User: What surface does this minibinder cover on the Hpt domain-containing protein from Pseudomonas aeruginosa?

Target: LNQKRLQRMGAEKIHEWLILFKQHALPLLDEIDIARASQDNEKIKRAAHQLKSSCSSLGMRSASQQCAQLEQQPLSAPLPHEEITRSVAALEAWLIRKT

Starting binder: MSETELISALFDILQYVVDYYEDNPGKLKEKVKRLIRRLKKKAKTEEMLEIVERAEELLLEIIDDL

Predicted complex (target, then binder):
């Protein structure tokens, strides 16, 4: 996690953006699953690109890097589902410490 | 524009803000307001419009906290 970015944004704002992140990320992850099974390069790249941006904005660097790899190699790169889940859990733990 | 696409665009704006807020906060606020206005025109439901309006408030507060 990018601690400097988290501190600048503040816990209240991050909490609200995280709510939107979960609402946004679940459909994109489902889209990636479907597109990977059908080998739809362009759908995988588009969804990965959108996830890369949202992960980066919340300081989820490792998840963002996995999304970038998936964007570049849509049919072969590791899927980001577990890393995104782990990063959300880490961000939620960070929010608990700040309350 | 779908709700997912709308939220994705809001995160693109957030990424821009967190990358550039040190350069010129006043200019950044104007850019944010322009982008938000375009998203409001594309919002199909009152719920989507509420999301955009709340996100605008959050974005402008992030810039102000510099």
């Amino acid at each position: 996690l990018n601690q400097k970015r988290l501190q600048r944004m503040g816990a209240e704002k991050i909490h609200e953006w995280l709510i939107l992140f979960k609402q946004h990320a679940l459909p994109l992850l489902d889209e990636i699953d479907i597109a990977r099974a059908s080998q739809d390069n362009e759908k995988i790249k588009r969804a990965a690109h959108q996830l890369k941006s949202s992960c980066s904005s919340l300081g989820m660097r490792s998840a963002s890097q996995q999304c970038a790899q998936l964007e570049q190699q849509p049919l072969s790169a590791p899927l980001p589902h577990e890393e995104i889940t782990r990063s959300v859990a880490a961000l939620e733990a960070w929010l608990i410490r700040k309350t | 524009m779908s709700e997912t696409e709308l939220i994705s665009a809001l995160f693109d704006i957030l990424q821009y803000v967190v990358d550039y807020y040190e350069d010129n906060p006043g200019k950044l606020k104007e850019k944010v307001k322009r982008l938000i206005r375009r998203l409001k025109k594309k919002a199909k439901t009152e719920e989507m419009l509420e999301i955009v309006e709340r996100a605008e408030e959050l974005l402008l507060e992030i810039i102000d906290d510099l």

Reply: It covers a helical face with a hydrophobic patch formed by target W17, L20, F21 and L58, bordered by serines and charged residues. Binder helix 1 lies across this face, while helix 3 meets the side around target K13, E16 and W17. All structures and outcomes here are computed, not measured.

User: Binder D19, in helix 1, forms a salt bridge with target R5. What does D19N do?

Reply: Predicted affinity increases, and this variant becomes the baseline. N19 hydrogen-bonds to R5, so a neutral partner appears sufficient. Binder Q15 also trades a hydrogen bond to the backbone of target S57 for one to S53, which may contribute.

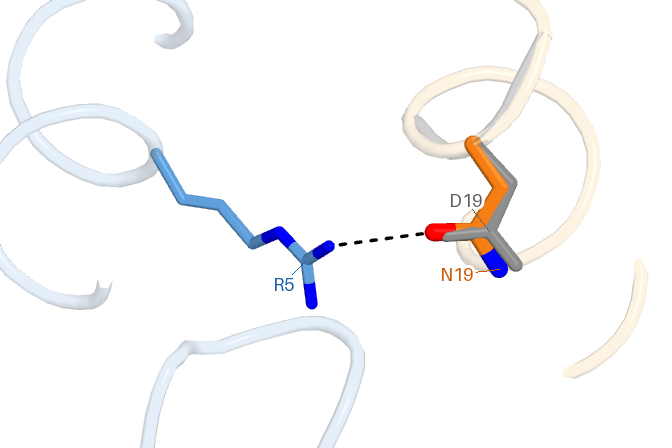
D19N beside target R5, with the old side chain gray, the new one orange and target residues blue. Each close-up shows one of several predicted models, with close polar atoms joined by dashes; a bond that most other predictions lack is treated as absent in the text.

User: Binder L10 rests against target W17. What about L10F?

Reply: It is predicted to be very damaging, and the model finds no reliable binding arrangement. The rigid ring may not fit where leucine does.

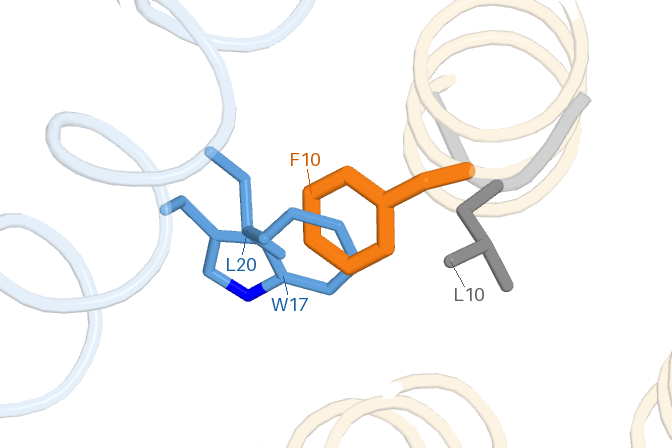
L10F laid onto the earlier design's pose, with target W17 and L20.

User: Binder F11 sits among target W17, L20, F21, H24, S54 and L58. How does F11S fare?

Reply: The variant is far less likely to bind, by the model, and its placement is uncertain. A small, polar serine probably leaves this largely hydrophobic pocket empty.

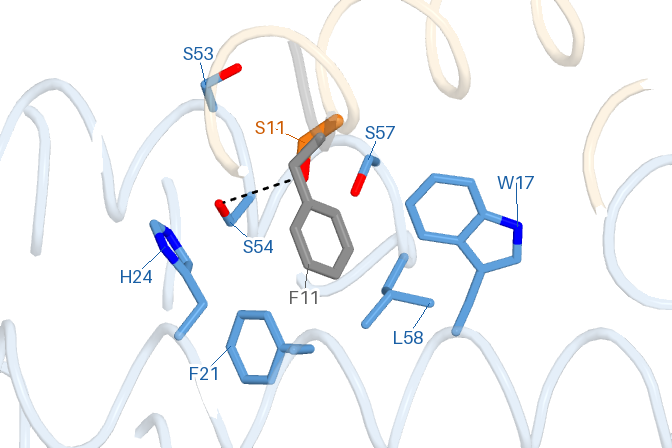
F11S with target W17, F21, H24, S54 and L58.

User: In the baseline, binder S8 hydrogen-bonds to target H24 and touches Q50. What happens with S8Y?

Reply: It is expected to hurt badly. No convincing complex emerges, perhaps because tyrosine crowds the space between those target residues.

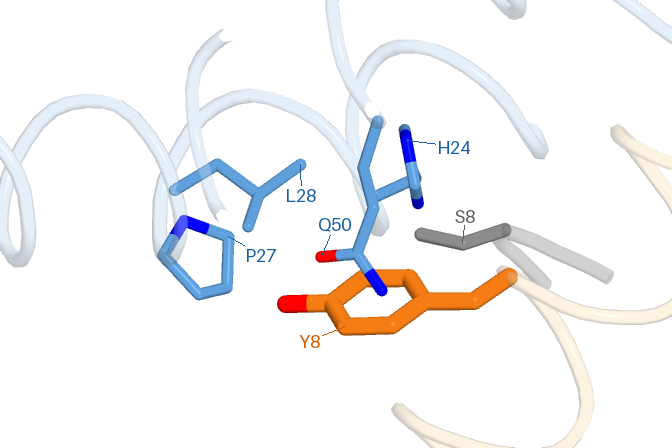
S8Y near target H24, P27, L28 and Q50.

User: In helix 3, binder L58 lies against target K13, E16 and W17. And L58Y?

Reply: That variant is far inferior by the score, with no dependable pose. Tyrosine may be too bulky to sit beside the tryptophan.

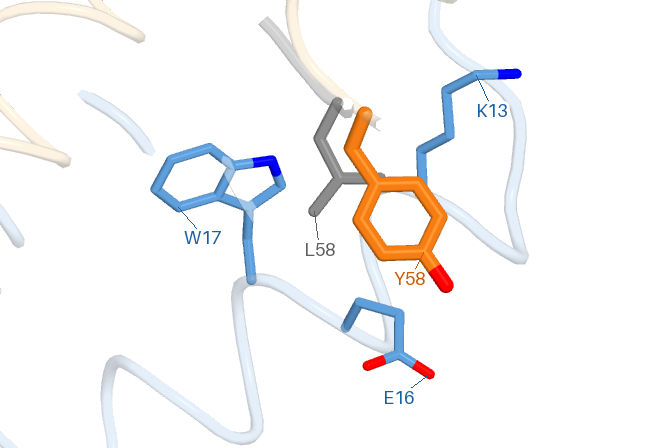
L58Y with target K13, E16 and W17.

User: Binder Q15 hydrogen-bonds to target S53 and S56. What does Q15E change?

Reply: Predicted affinity stays about level, so the baseline keeps glutamine. E15 retains only the bond to S56, suggesting that the S53 bond is dispensable here.

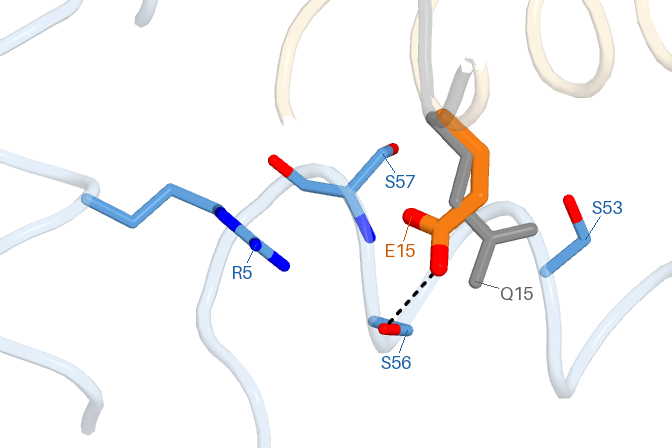
Q15E near target R5, S53, S56 and S57.

User: Back at binder S8, next to target H24 and Q50, how does S8Q do?

Reply: Predicted affinity decreases sharply, and the model cannot settle on a pose. Glutamine and tyrosine can both hydrogen-bond, so their size is the likelier problem.

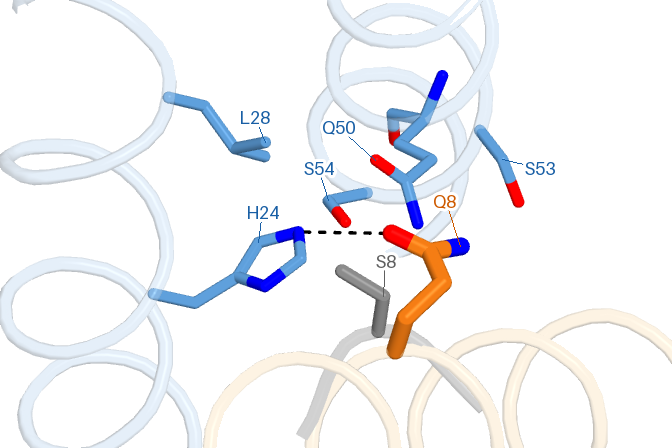
S8Q with target H24, L28, Q50, S53 and S54.

User: Binder I7 nestles against target L20, Q23 and H24. What follows from I7S?

Reply: The mutation is predicted to be severely damaging. Of those partners, S7 reaches only H24. Binder E3 loses its hydrogen bond to target Q23, T4 loses touch with H24, and S8 switches its bond from H24 to Q50. Isoleucine's hydrophobic bulk probably steadies this end of the helix.

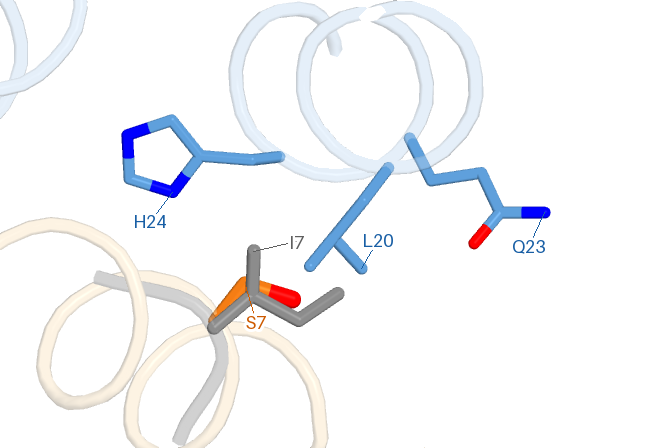
I7S beside target L20, Q23 and H24.

User: Binder D12 hydrogen-bonds to target S53. What about D12Q?

Reply: It is predicted to be tolerated, without a gain, so D12 stays. Q12 only grazes target H49 and S53, which suggests that the original bond adds little.

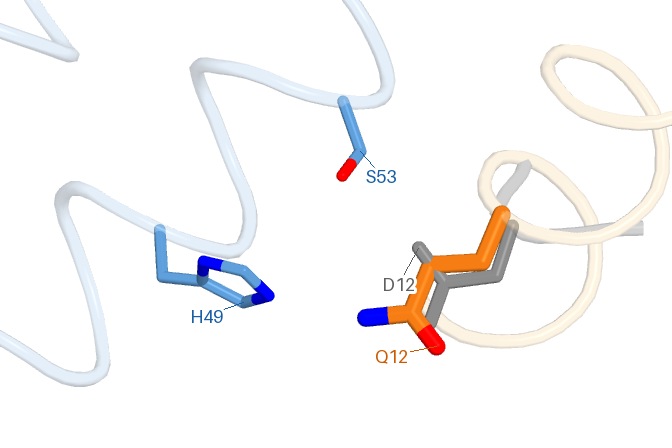
D12Q near target H49 and S53.

User: Binder V18 leans on target R5. How does V18Q compare?

Reply: It is predicted to be advantageous and joins D19N in the baseline. Q18 keeps the R5 contact and reaches target S57, hydrogen-bonding to its side chain and backbone. Valine's side chain cannot make such bonds, which plausibly explains the gain, even though binder A55 loses contact with target W17.

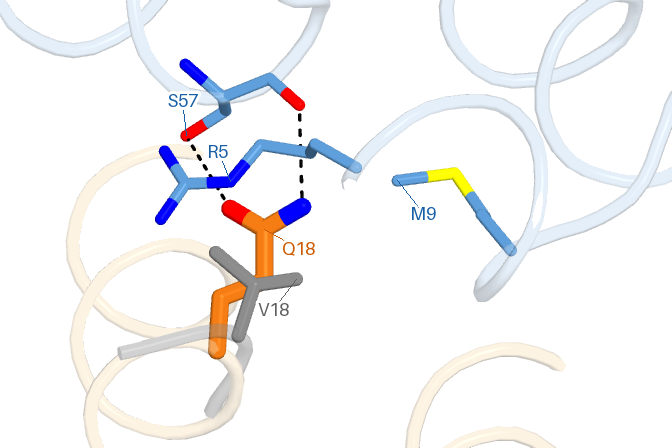
V18Q with target R5, M9 and S57.

User: Binder F11 now touches target S57 as well as W17, L20, F21, H24, S54 and L58. What does F11H do?

Reply: It is expected to hurt greatly, and no trustworthy pose results. Histidine keeps a ring but is smaller and more polar. Together with F11S, this suggests that the pocket needs a large nonpolar side chain.

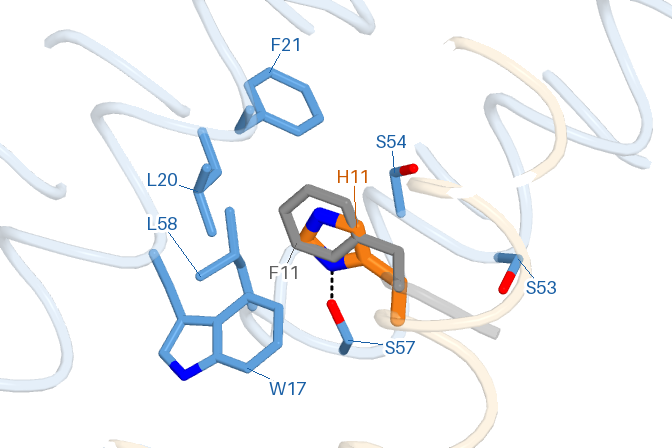
F11H among target W17, L20, F21, S54, S57 and L58.

User: Binder T4 contacts target H24 and L28. And T4V?

Reply: The score is essentially unchanged, and T4 remains. The similarly shaped valine keeps those contacts and adds target P27, while binder L14 loses contact with target M9. Threonine's hydroxyl seems unnecessary.

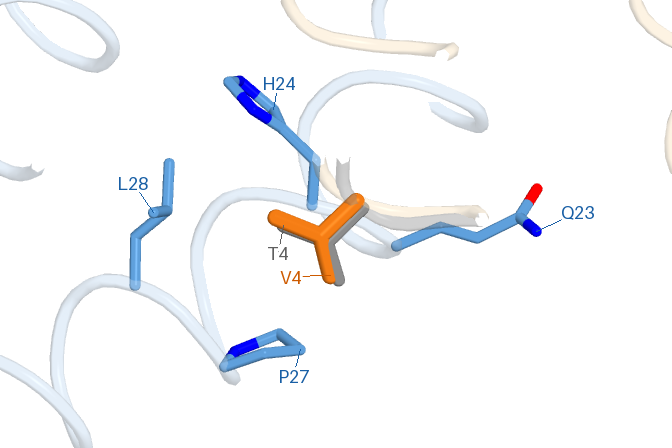
T4V beside target Q23, H24, P27 and L28.

User: Returning to binder L10, against target W17, what happens with L10G?

Reply: The variant is much less likely to bind, by the model. G10 scarcely reaches W17, and binder E61 loses its salt bridge to target K13. Glycine removes packing and may weaken the helix. Given L10F too, a medium-sized hydrophobic residue seems to fit best.

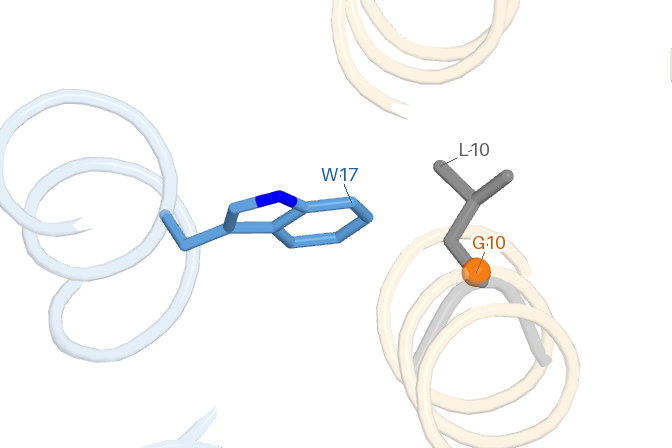
L10G with target W17.

User: Binder K44 is in a loop, with no lasting target contact. What does K44E do?

Reply: The charge reversal is expected to be neutral and is not carried forward. E44 also stays clear of the target, which probably explains why.

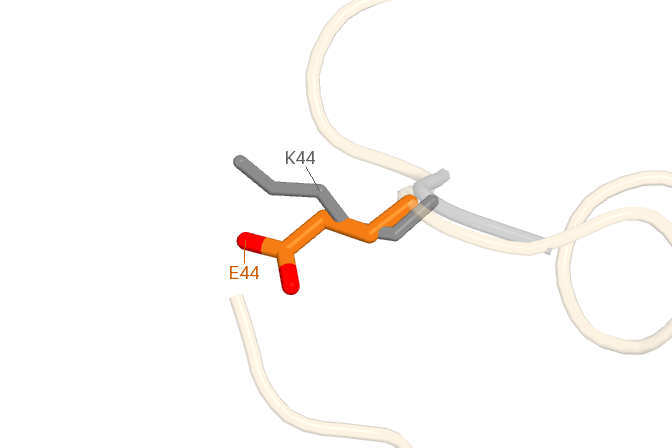
K44E, with no target residue close enough to be drawn.

User: Binder E5 is in helix 1 and has no consistent target partner. What about E5V?

Reply: Predicted affinity is about the same, so the baseline stands. Valine finds no stable partner either, suggesting that this position contributes little to the interface.

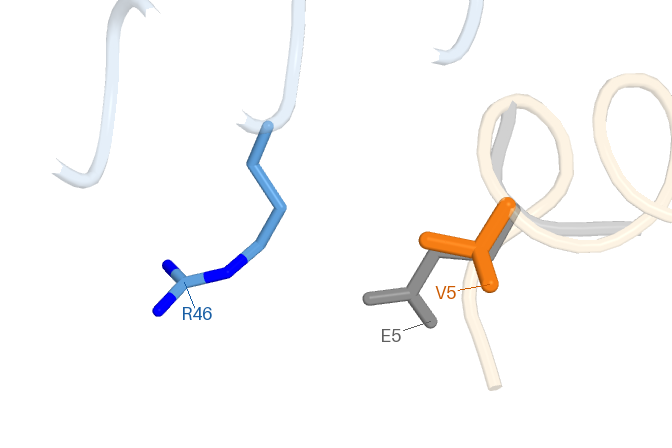
E5V with target R46.

User: In the current baseline, binder L58 touches target E16 and W17. How does L58I fare?

Reply: It is inferior by the score, though less drastically than L58Y. I58 keeps those partners and adds target K13, so the contacts alone do not explain the loss. Leucine's shape may fit better than either a beta-branched side chain or a ring.

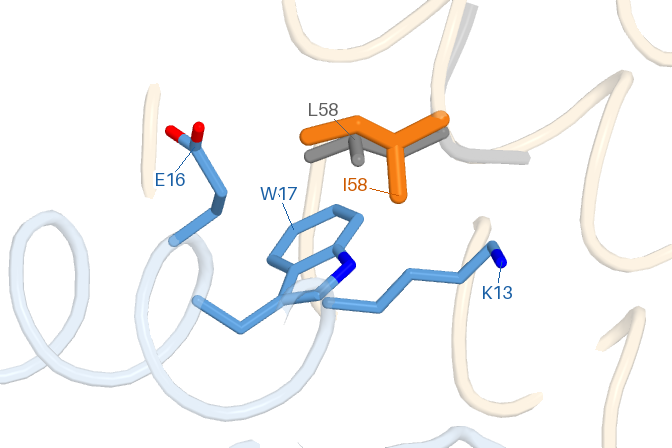
L58I beside target K13, E16 and W17.

User: Which design comes out best, and what does this target want?

Reply: The best carries V18Q+D19N. It is far superior to the start by the score, and the model is confident in its interface.

Final binder: MSETELISALFDILQYVQNYYEDNPGKLKEKVKRLIRRLKKKAKTEEMLEIVERAEELLLEIIDDL

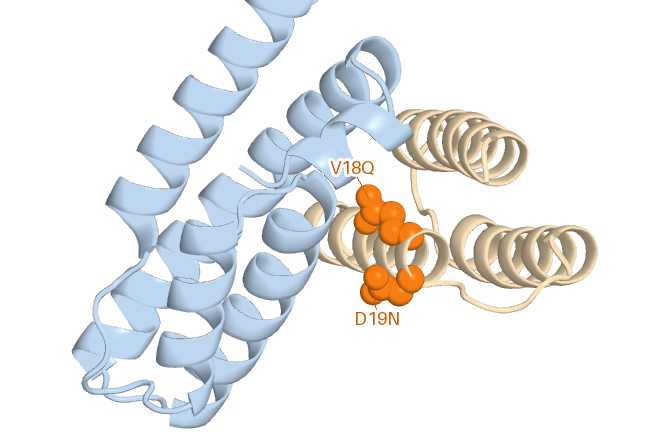
The final complex, with the target pale blue, the binder pale orange and the side chains at V18Q and D19N as orange spheres.

The predictions favor a closely fitted hydrophobic center: binder F11 in the pocket of target W17, L20, F21 and L58, binder I7 against target L20, and leucines at binder positions 10 and 58 beside target W17. Binder position 8 does best with its small serine.

At the rim, they favor neutral amides, with binder Q18 bonding to target S57 and binder N19 to target R5. Helix 3 also forms salt bridges, from binder R54 to target E16 and from binder E61 and D65 to target K13, though these positions are untested. Binder positions 4, 5, 12, 15 and 44 accept the substitutions tried.

On the binder, the predictions argue against small or polar replacements at 7 and 11, glycine or phenylalanine at 10, larger side chains at 8, and tyrosine or isoleucine at 58.